# Fitting a nanobody to the loop and helices of SGO_1052

A tyrosine near the N-terminus of SGO_1052, a UPF0223 protein from Streptococcus gordonii, offers its backbone for hydrogen bonding. The starting nanobody (VHH) pairs with it through CDR2 and also covers a neighboring helical surface of leucines and glutamates. All structures and binding outcomes here are computed predictions, not measurements.

Target sequence: MNKNYSYPLDLSWSTEELASVLSFLNDVEKAYESKVSAQQLLGSYAVFKEVVPSKAEEKRIGREFESVSGYSLYRAVQAAKNTEKGMISLGK

Starting nanobody: QLQLVESGGGLVQAGGSMRLSCAASGSLSGYLVGWHRQAPGKQRELVAAIFRHMLVYDDSVKGRFTISRDNTKNTVYLQMNSLKVEDTAVYYCARRDVDDRGAREYWGQGTQVTVSS

Predicted complex (target, then binder):
């Protein structure tokens, strides 16, 4: 994916909360486009979950992100959980 | 010291268009850059943001406003179409790092947009 995409996030978040969500989405993108350490992705996921503690809302954000990017939050997080130490790379 | 300068504001009739620019003295690539606005008597609100190729819009401006970035000019734009009186505000751009909790935000001084009926 090499073009800009827009997706619905809740702008009632503070700028710091928005940044935390975007940091996690960026790590998911790195997992597909290149590589990212499992530890880094799980770290940003933990902060994302502080902003989005609801599993239903996480799934909604994941569906919307996947519809525009092609990248699955779930698969990236599962890959990171299954990788104790090291890098994850999911490919396209 | 990063400096941000907004320009392009002014008076426009409802239904009109206007493009705002946020010129930076340093790189905006790899940062979260947002356009915020503050109307008289209201709190400042984020209306659009760009981080890499991810674009985010407030529901009140979706379909009317477009954020874009030119990294060669260190400039972020806000194209505003179908303007409404309710869009009247001082518009500010701001930059911050997404990966550093509590990261410093850098702000411009703002540009006034006035939409007349």
């Amino acid at each position: 994916m090499n073009k800009n995409y827009s997706y619905p996030l809740d702008l009632s978040w503070s700028t710091e909360e928005l940044a935390s969500v975007l940091s996690f989405l960026n790590d998911v993108e790195k997992a597909y486009e290149s590589k990212v350490s499992a530890q880094q992705l799980l770290g940003s996921y933990a902060v994302f979950k502080e902003v989005v503690p609801s599993k239903a809302e996480e799934k909604r954000i994941g569906r919307e992100f996947e519809s525009v990017s092609g990248y699955s939050l779930y698969r990236a997080v599962q890959a990171a959980k299954n990788t104790e130490k090291g890098m994850i790379s999911l490919g396209k | 010291q990063l400096q941000l300068v907004e320009s392009g504001g002014g008076l426009v009739q409802a239904g009109g268009s206007m493009r705002l620019s946020c010129a930076a003295s340093g790189s905006l690539s790899g940062y979260l850059v947002g356009w915020h606005r503050q109307a008289p008597g209201k709190q400042r609100e984020l209306v659009a943001a760009i981080f890499r190729h991810m674009l985010v819009y407030d529901d009140s401006v979706k379909g009317r406003f477009t954020i874009s970035r030119d990294n060669t000019k260190n400039t972020v734009y806000l194209q505003m179409n179908s303007l409404k009186v309710e869009d009247t505000a001082v518009y500010y751009c701001a930059r911050r790092d997404v990966d550093d909790r509590g990261a410093r935000e850098y702000w411009g001084q703002g540009t006034q947009v006035t939409v007349s009926s």

Numbering is sequential along each chain and follows no antibody scheme. Each trial mutates the baseline, meaning the best design so far, and is compared with it.

## CDR2 and the edges of the site

Trial 1 makes R52K+H53D. Binder Arg52 hydrogen-bonds to target Asn26 and forms a salt bridge with Glu29, while binder His53 touches target Asn4, Tyr5 and Glu29. The pair keeps predicted affinity about at baseline and is not retained. Lys52 preserves both polar links, whereas Asp53 holds only a backbone hydrogen bond to Tyr5. A tie cannot tell us whether both mutations are neutral or their effects cancel.

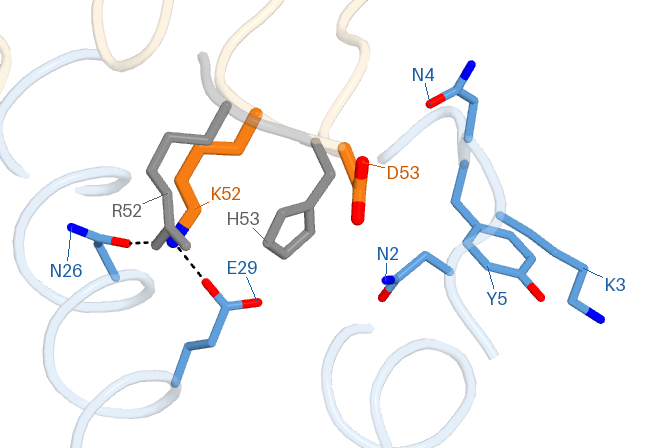
R52K+H53D is shown with old side chains in gray, new ones in orange and target residues, including Tyr5, Asn26 and Glu29, in blue. Throughout, dashed lines are the polar contacts of just the one model drawn; the discussion ignores those that don't recur across predictions.

Trial 2 makes L55T. Binder Leu55 rests against target Asn4 and Tyr5 and pairs its backbone with Tyr5 and Tyr7. Swap in threonine and the nanobody ends up a weaker predicted binder. Thr55 adds hydrogen bonds to the loop but loses the Tyr5 packing and the Tyr7 bond, suggesting that extra polar contacts do not replace leucine's fit.

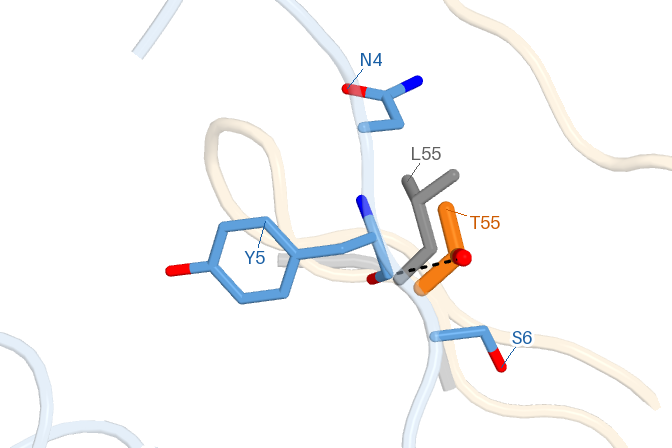
L55T is shown beside target Asn4, Tyr5 and Ser6.

Trial 3 makes F51Y+R101Y. Binder Phe51 lies against target Leu22 and Asn26, while Arg101 in CDR3 touches target Val47 and forms a salt bridge with Glu50. Next to the baseline, this variant is predicted to bind far worse. Tyr51 retains only Leu22, and Tyr101 finds no steady partner. Either the lost charge pair or a hydroxyl near a nonpolar surface could be responsible.

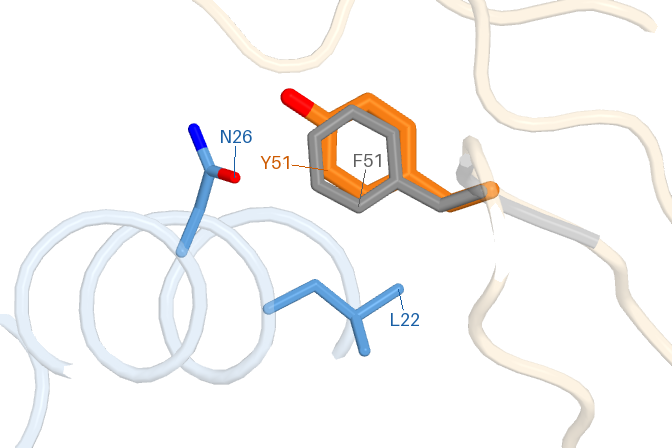
F51Y is shown with target Leu22 and Asn26.

Trial 4 makes H53D alone, replacing the histidine that touches target Asn4 and Tyr5 and hydrogen-bonds to Glu29. The modeled interface is plausibly less stable. Asp53 contacts target Asn2 and Lys3 but sits near the acidic Glu29 and Glu33, and binder Arg52 loses its salt bridge. Charge repulsion is a likely cause. That close approach is absent alongside Lys52 in trial 1, so the cost seems to depend on the neighbor.

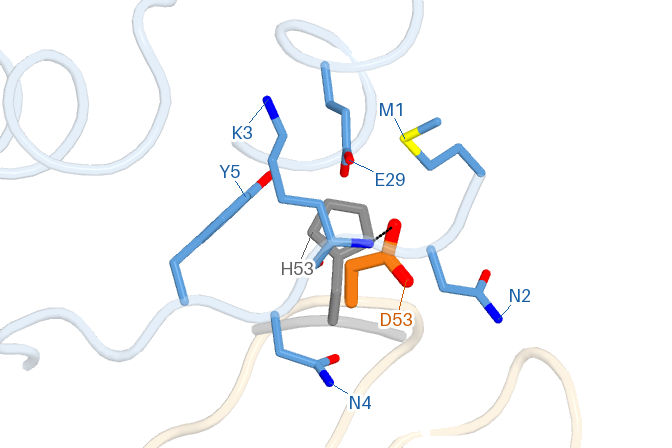
H53D is shown with target Met1 through Tyr5 and Glu29.

## Along the central helix

Trial 5 makes R96S in CDR3, where Arg96 stretches across target Thr15, Glu16 and Ala19. The mutation sharply lowers predicted affinity. Ser96 only grazes Thr15, and binder Leu32 loses target Leu22. Serine is probably too short to cover this part of the helix.

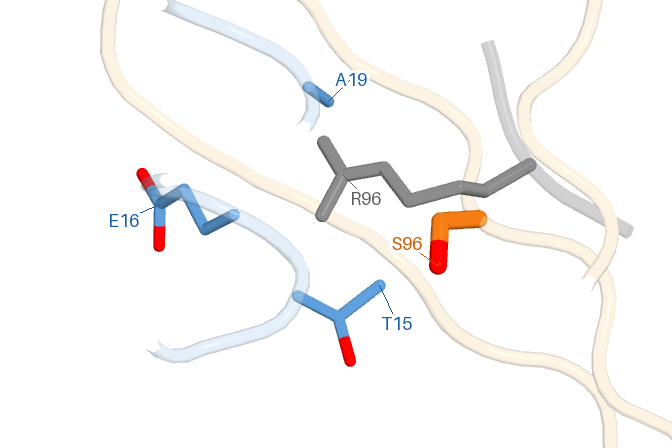
R96S is shown with target Thr15, Glu16 and Ala19.

Trial 6 makes R96Y, offering an aromatic ring to the same three target residues. With tyrosine swapped in, the nanobody is expected to be a much weaker binder. Tyr96 contacts only Thr15, so bulk alone apparently cannot replace arginine's flexible reach and positive charge.

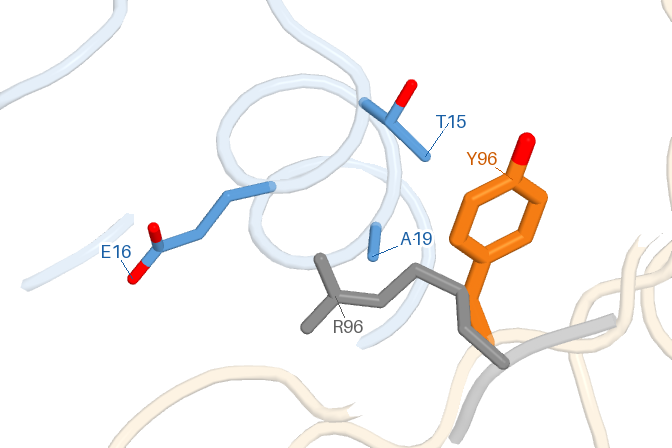
R96Y is shown beside target Thr15, Glu16 and Ala19.

Trial 7 makes V98I in CDR3, where Val98 touches target Ala19 and Ser23. The variant is predicted to bind about as well as the baseline, which stays unchanged. Ile98 also reaches target Leu22, but binder residues 52 and 53 lose some packing. The gains and losses may offset each other.

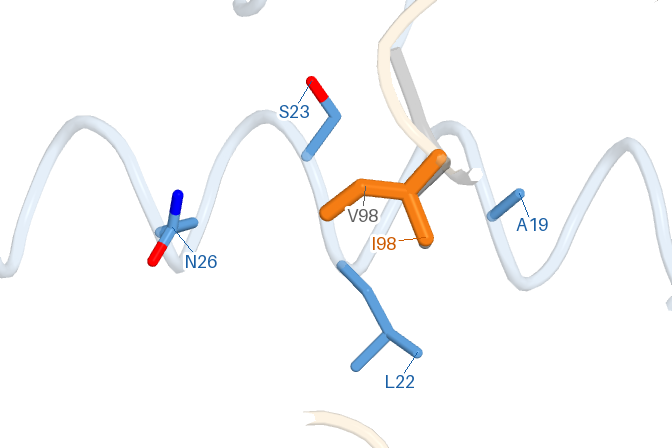
V98I is shown with target Ala19, Leu22, Ser23 and Asn26.

Trial 8 makes R52K alone, at the CDR2 position linked to target Asn26 and Glu29. The modeled interface is plausibly a little more stable, and this variant becomes the baseline. Lysine, also a positively charged hydrogen-bond donor, makes the same contacts as arginine, so they do not explain the slight gain.

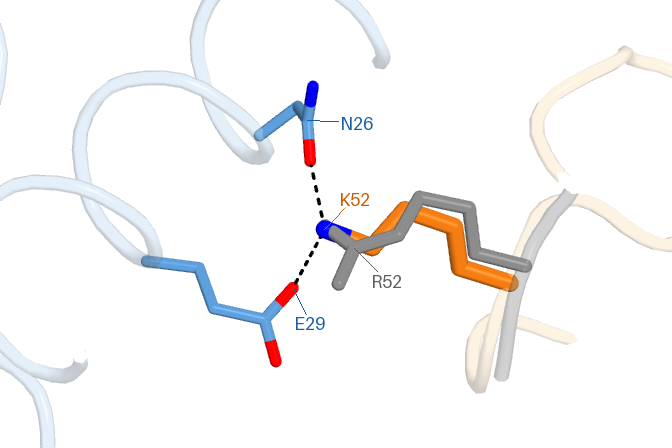
R52K is shown with target Asn26 and Glu29.

Trial 9 makes R96N, replacing the arginine over target Thr15, Glu16 and Ala19 with an amide. Predicted affinity falls far below baseline. Asn96 only brushes those residues, and binder Lys52 loses both polar links. Three different replacements now suggest that arginine's length, charge or both matter here.

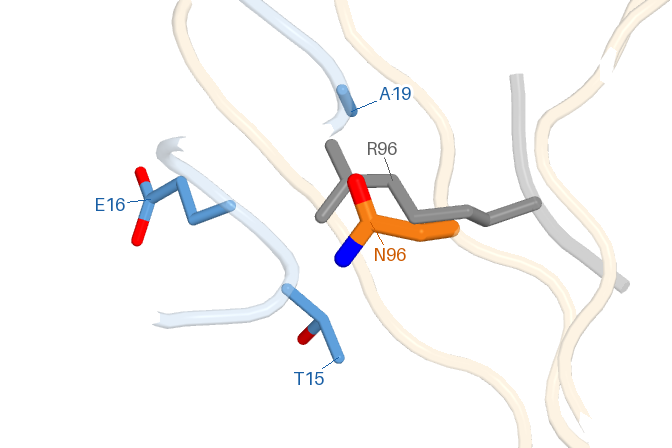
R96N is shown near target Thr15, Glu16 and Ala19.

## The nonpolar patch between loop and helix

Trial 10 makes V56L+D99R. Val56 in CDR2 touches target Leu9 and Leu11, and Asp99 in CDR3 hydrogen-bonds to target Ser23. Swap in both and the nanobody ends up a stronger predicted binder, giving a new baseline. Leu56 keeps valine's partners and adds target Tyr7, Leu18 and Leu22, while Arg99 hardly reaches Ser23. Fuller hydrophobic packing is an appealing explanation, but neither mutation is tested alone.

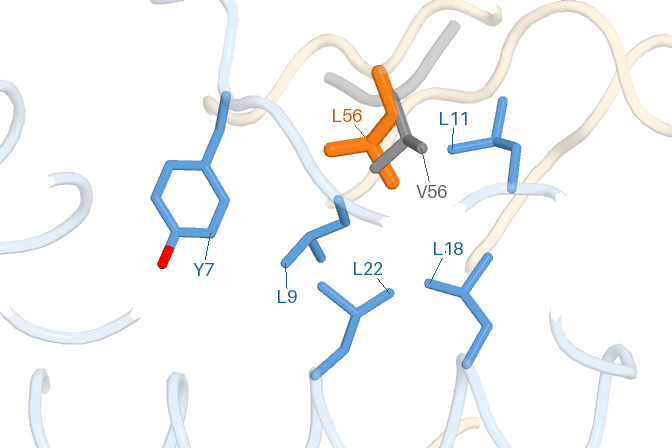
V56L is shown among target Tyr7, Leu9, Leu11, Leu18 and Leu22.

Trial 11 makes L55T on this baseline, where binder Leu55 still lies against target Asn4 and Tyr5. The variant is predicted to bind worse. This time Thr55 keeps the backbone bonds to both Tyr5 and Tyr7, yet it again loses packing against Tyr5. That loss, shared with trial 2, is the likelier reason for both outcomes.

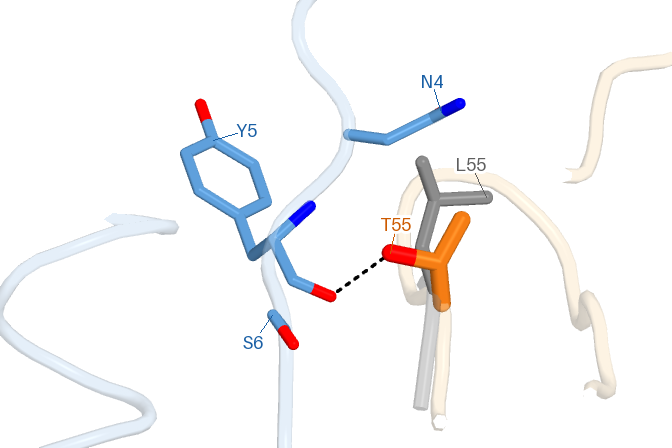
L55T is shown with target Asn4, Tyr5 and Ser6.

Trial 12 makes V98F, where binder Val98 now touches target Ala19 and Leu22. The modeled interface is plausibly far less stable. Phe98 contacts Ala19 and Ser23 but not Leu22, while binder Leu32 loses target Leu18 and Leu22. Since isoleucine is tolerated in trial 7, the larger, rigid ring may be prying nearby contacts apart.

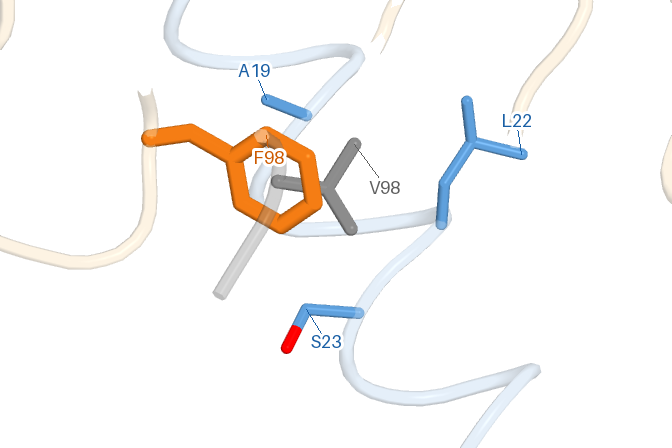
V98F is shown with target Ala19, Leu22 and Ser23.

Trial 13 makes M54Y+L56V in CDR2. Met54 touches target Tyr5 and Leu25, and Leu56 spans the nonpolar patch. Together the mutations lower predicted affinity. Tyr54 meets target Tyr7, Leu22, Leu25 and Phe65 and hydrogen-bonds to Glu29, while Val56 reaches only Leu9 and Leu11. The result fits a benefit from Leu56, although the tyrosine could carry its own cost.

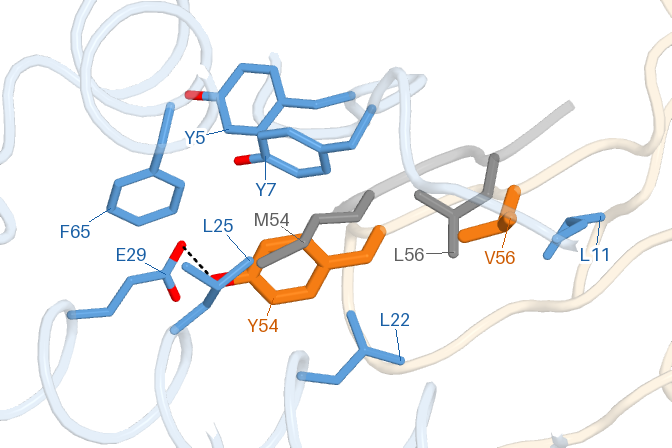
M54Y+L56V is shown with target Tyr5, Tyr7, Leu11, Leu22, Leu25, Glu29 and Phe65.

## The CDR3 rim

Trial 14 makes D97S. Binder Asp97 has no steady contact with the target. With serine swapped in, the nanobody ends up a stronger predicted binder and becomes the baseline. Ser97 only skims target Ala19, so direct contacts do not explain the gain. Removing a negative charge near an acidic surface might help, as might a change in loop shape.

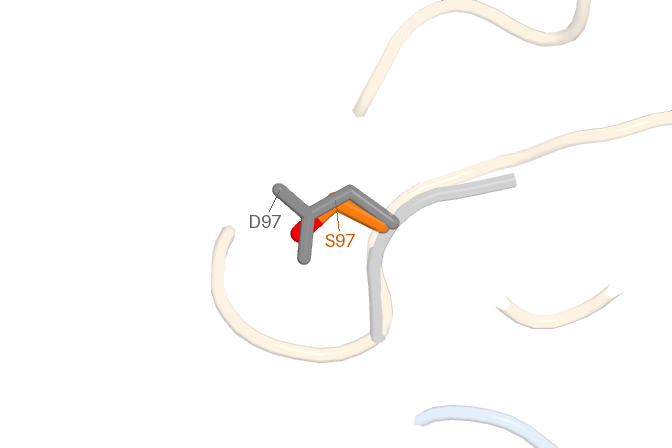
D97S is shown with no target residue close enough to be drawn.

## The whole interface

The best design carries R52K+V56L+D97S+D99R. It is predicted to bind far better than the starting nanobody, and its interface is modeled with confidence.

Final nanobody: QLQLVESGGGLVQAGGSMRLSCAASGSLSGYLVGWHRQAPGKQRELVAAIFKHMLLYDDSVKGRFTISRDNTKNTVYLQMNSLKVEDTAVYYCARRSVRDRGAREYWGQGTQVTVSS

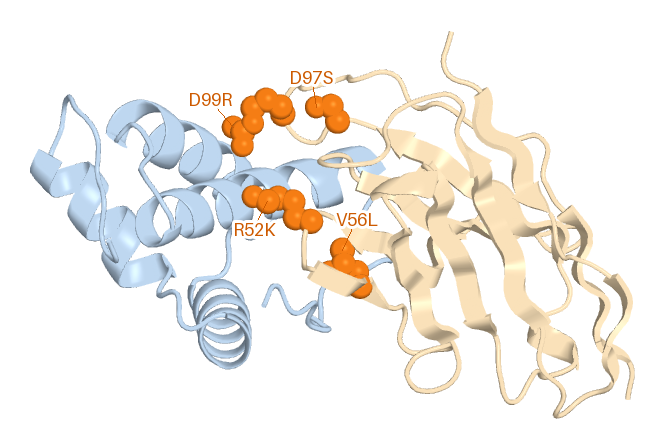
The final complex is shown with the target in pale blue, the binder in pale orange and side chains that differ from the start as orange spheres.

The predictions favor a binder whose CDR2 backbone pairs with target Tyr5 and Tyr7, with leucine at binder position 55 to lie against Tyr5. They favor nonpolar cover for the target's leucines, supplied by binder Leu32, Leu46, Phe51, Met54 and Leu56, though the gain with Leu56 is seen only alongside Arg99. Position 98 suits a modest aliphatic side chain, valine or isoleucine.

Around that core, the favored design meets target Glu29, Glu16 and Glu50 with binder Lys52, Arg96 and Arg101, respectively, and has serine rather than aspartate at 97. The predictions argue against serine, asparagine or tyrosine at 96, threonine at 55, phenylalanine at 98, and aspartate at 53 beside Arg52. They also disfavor F51Y+R101Y and M54Y+L56V, each judged only as a pair.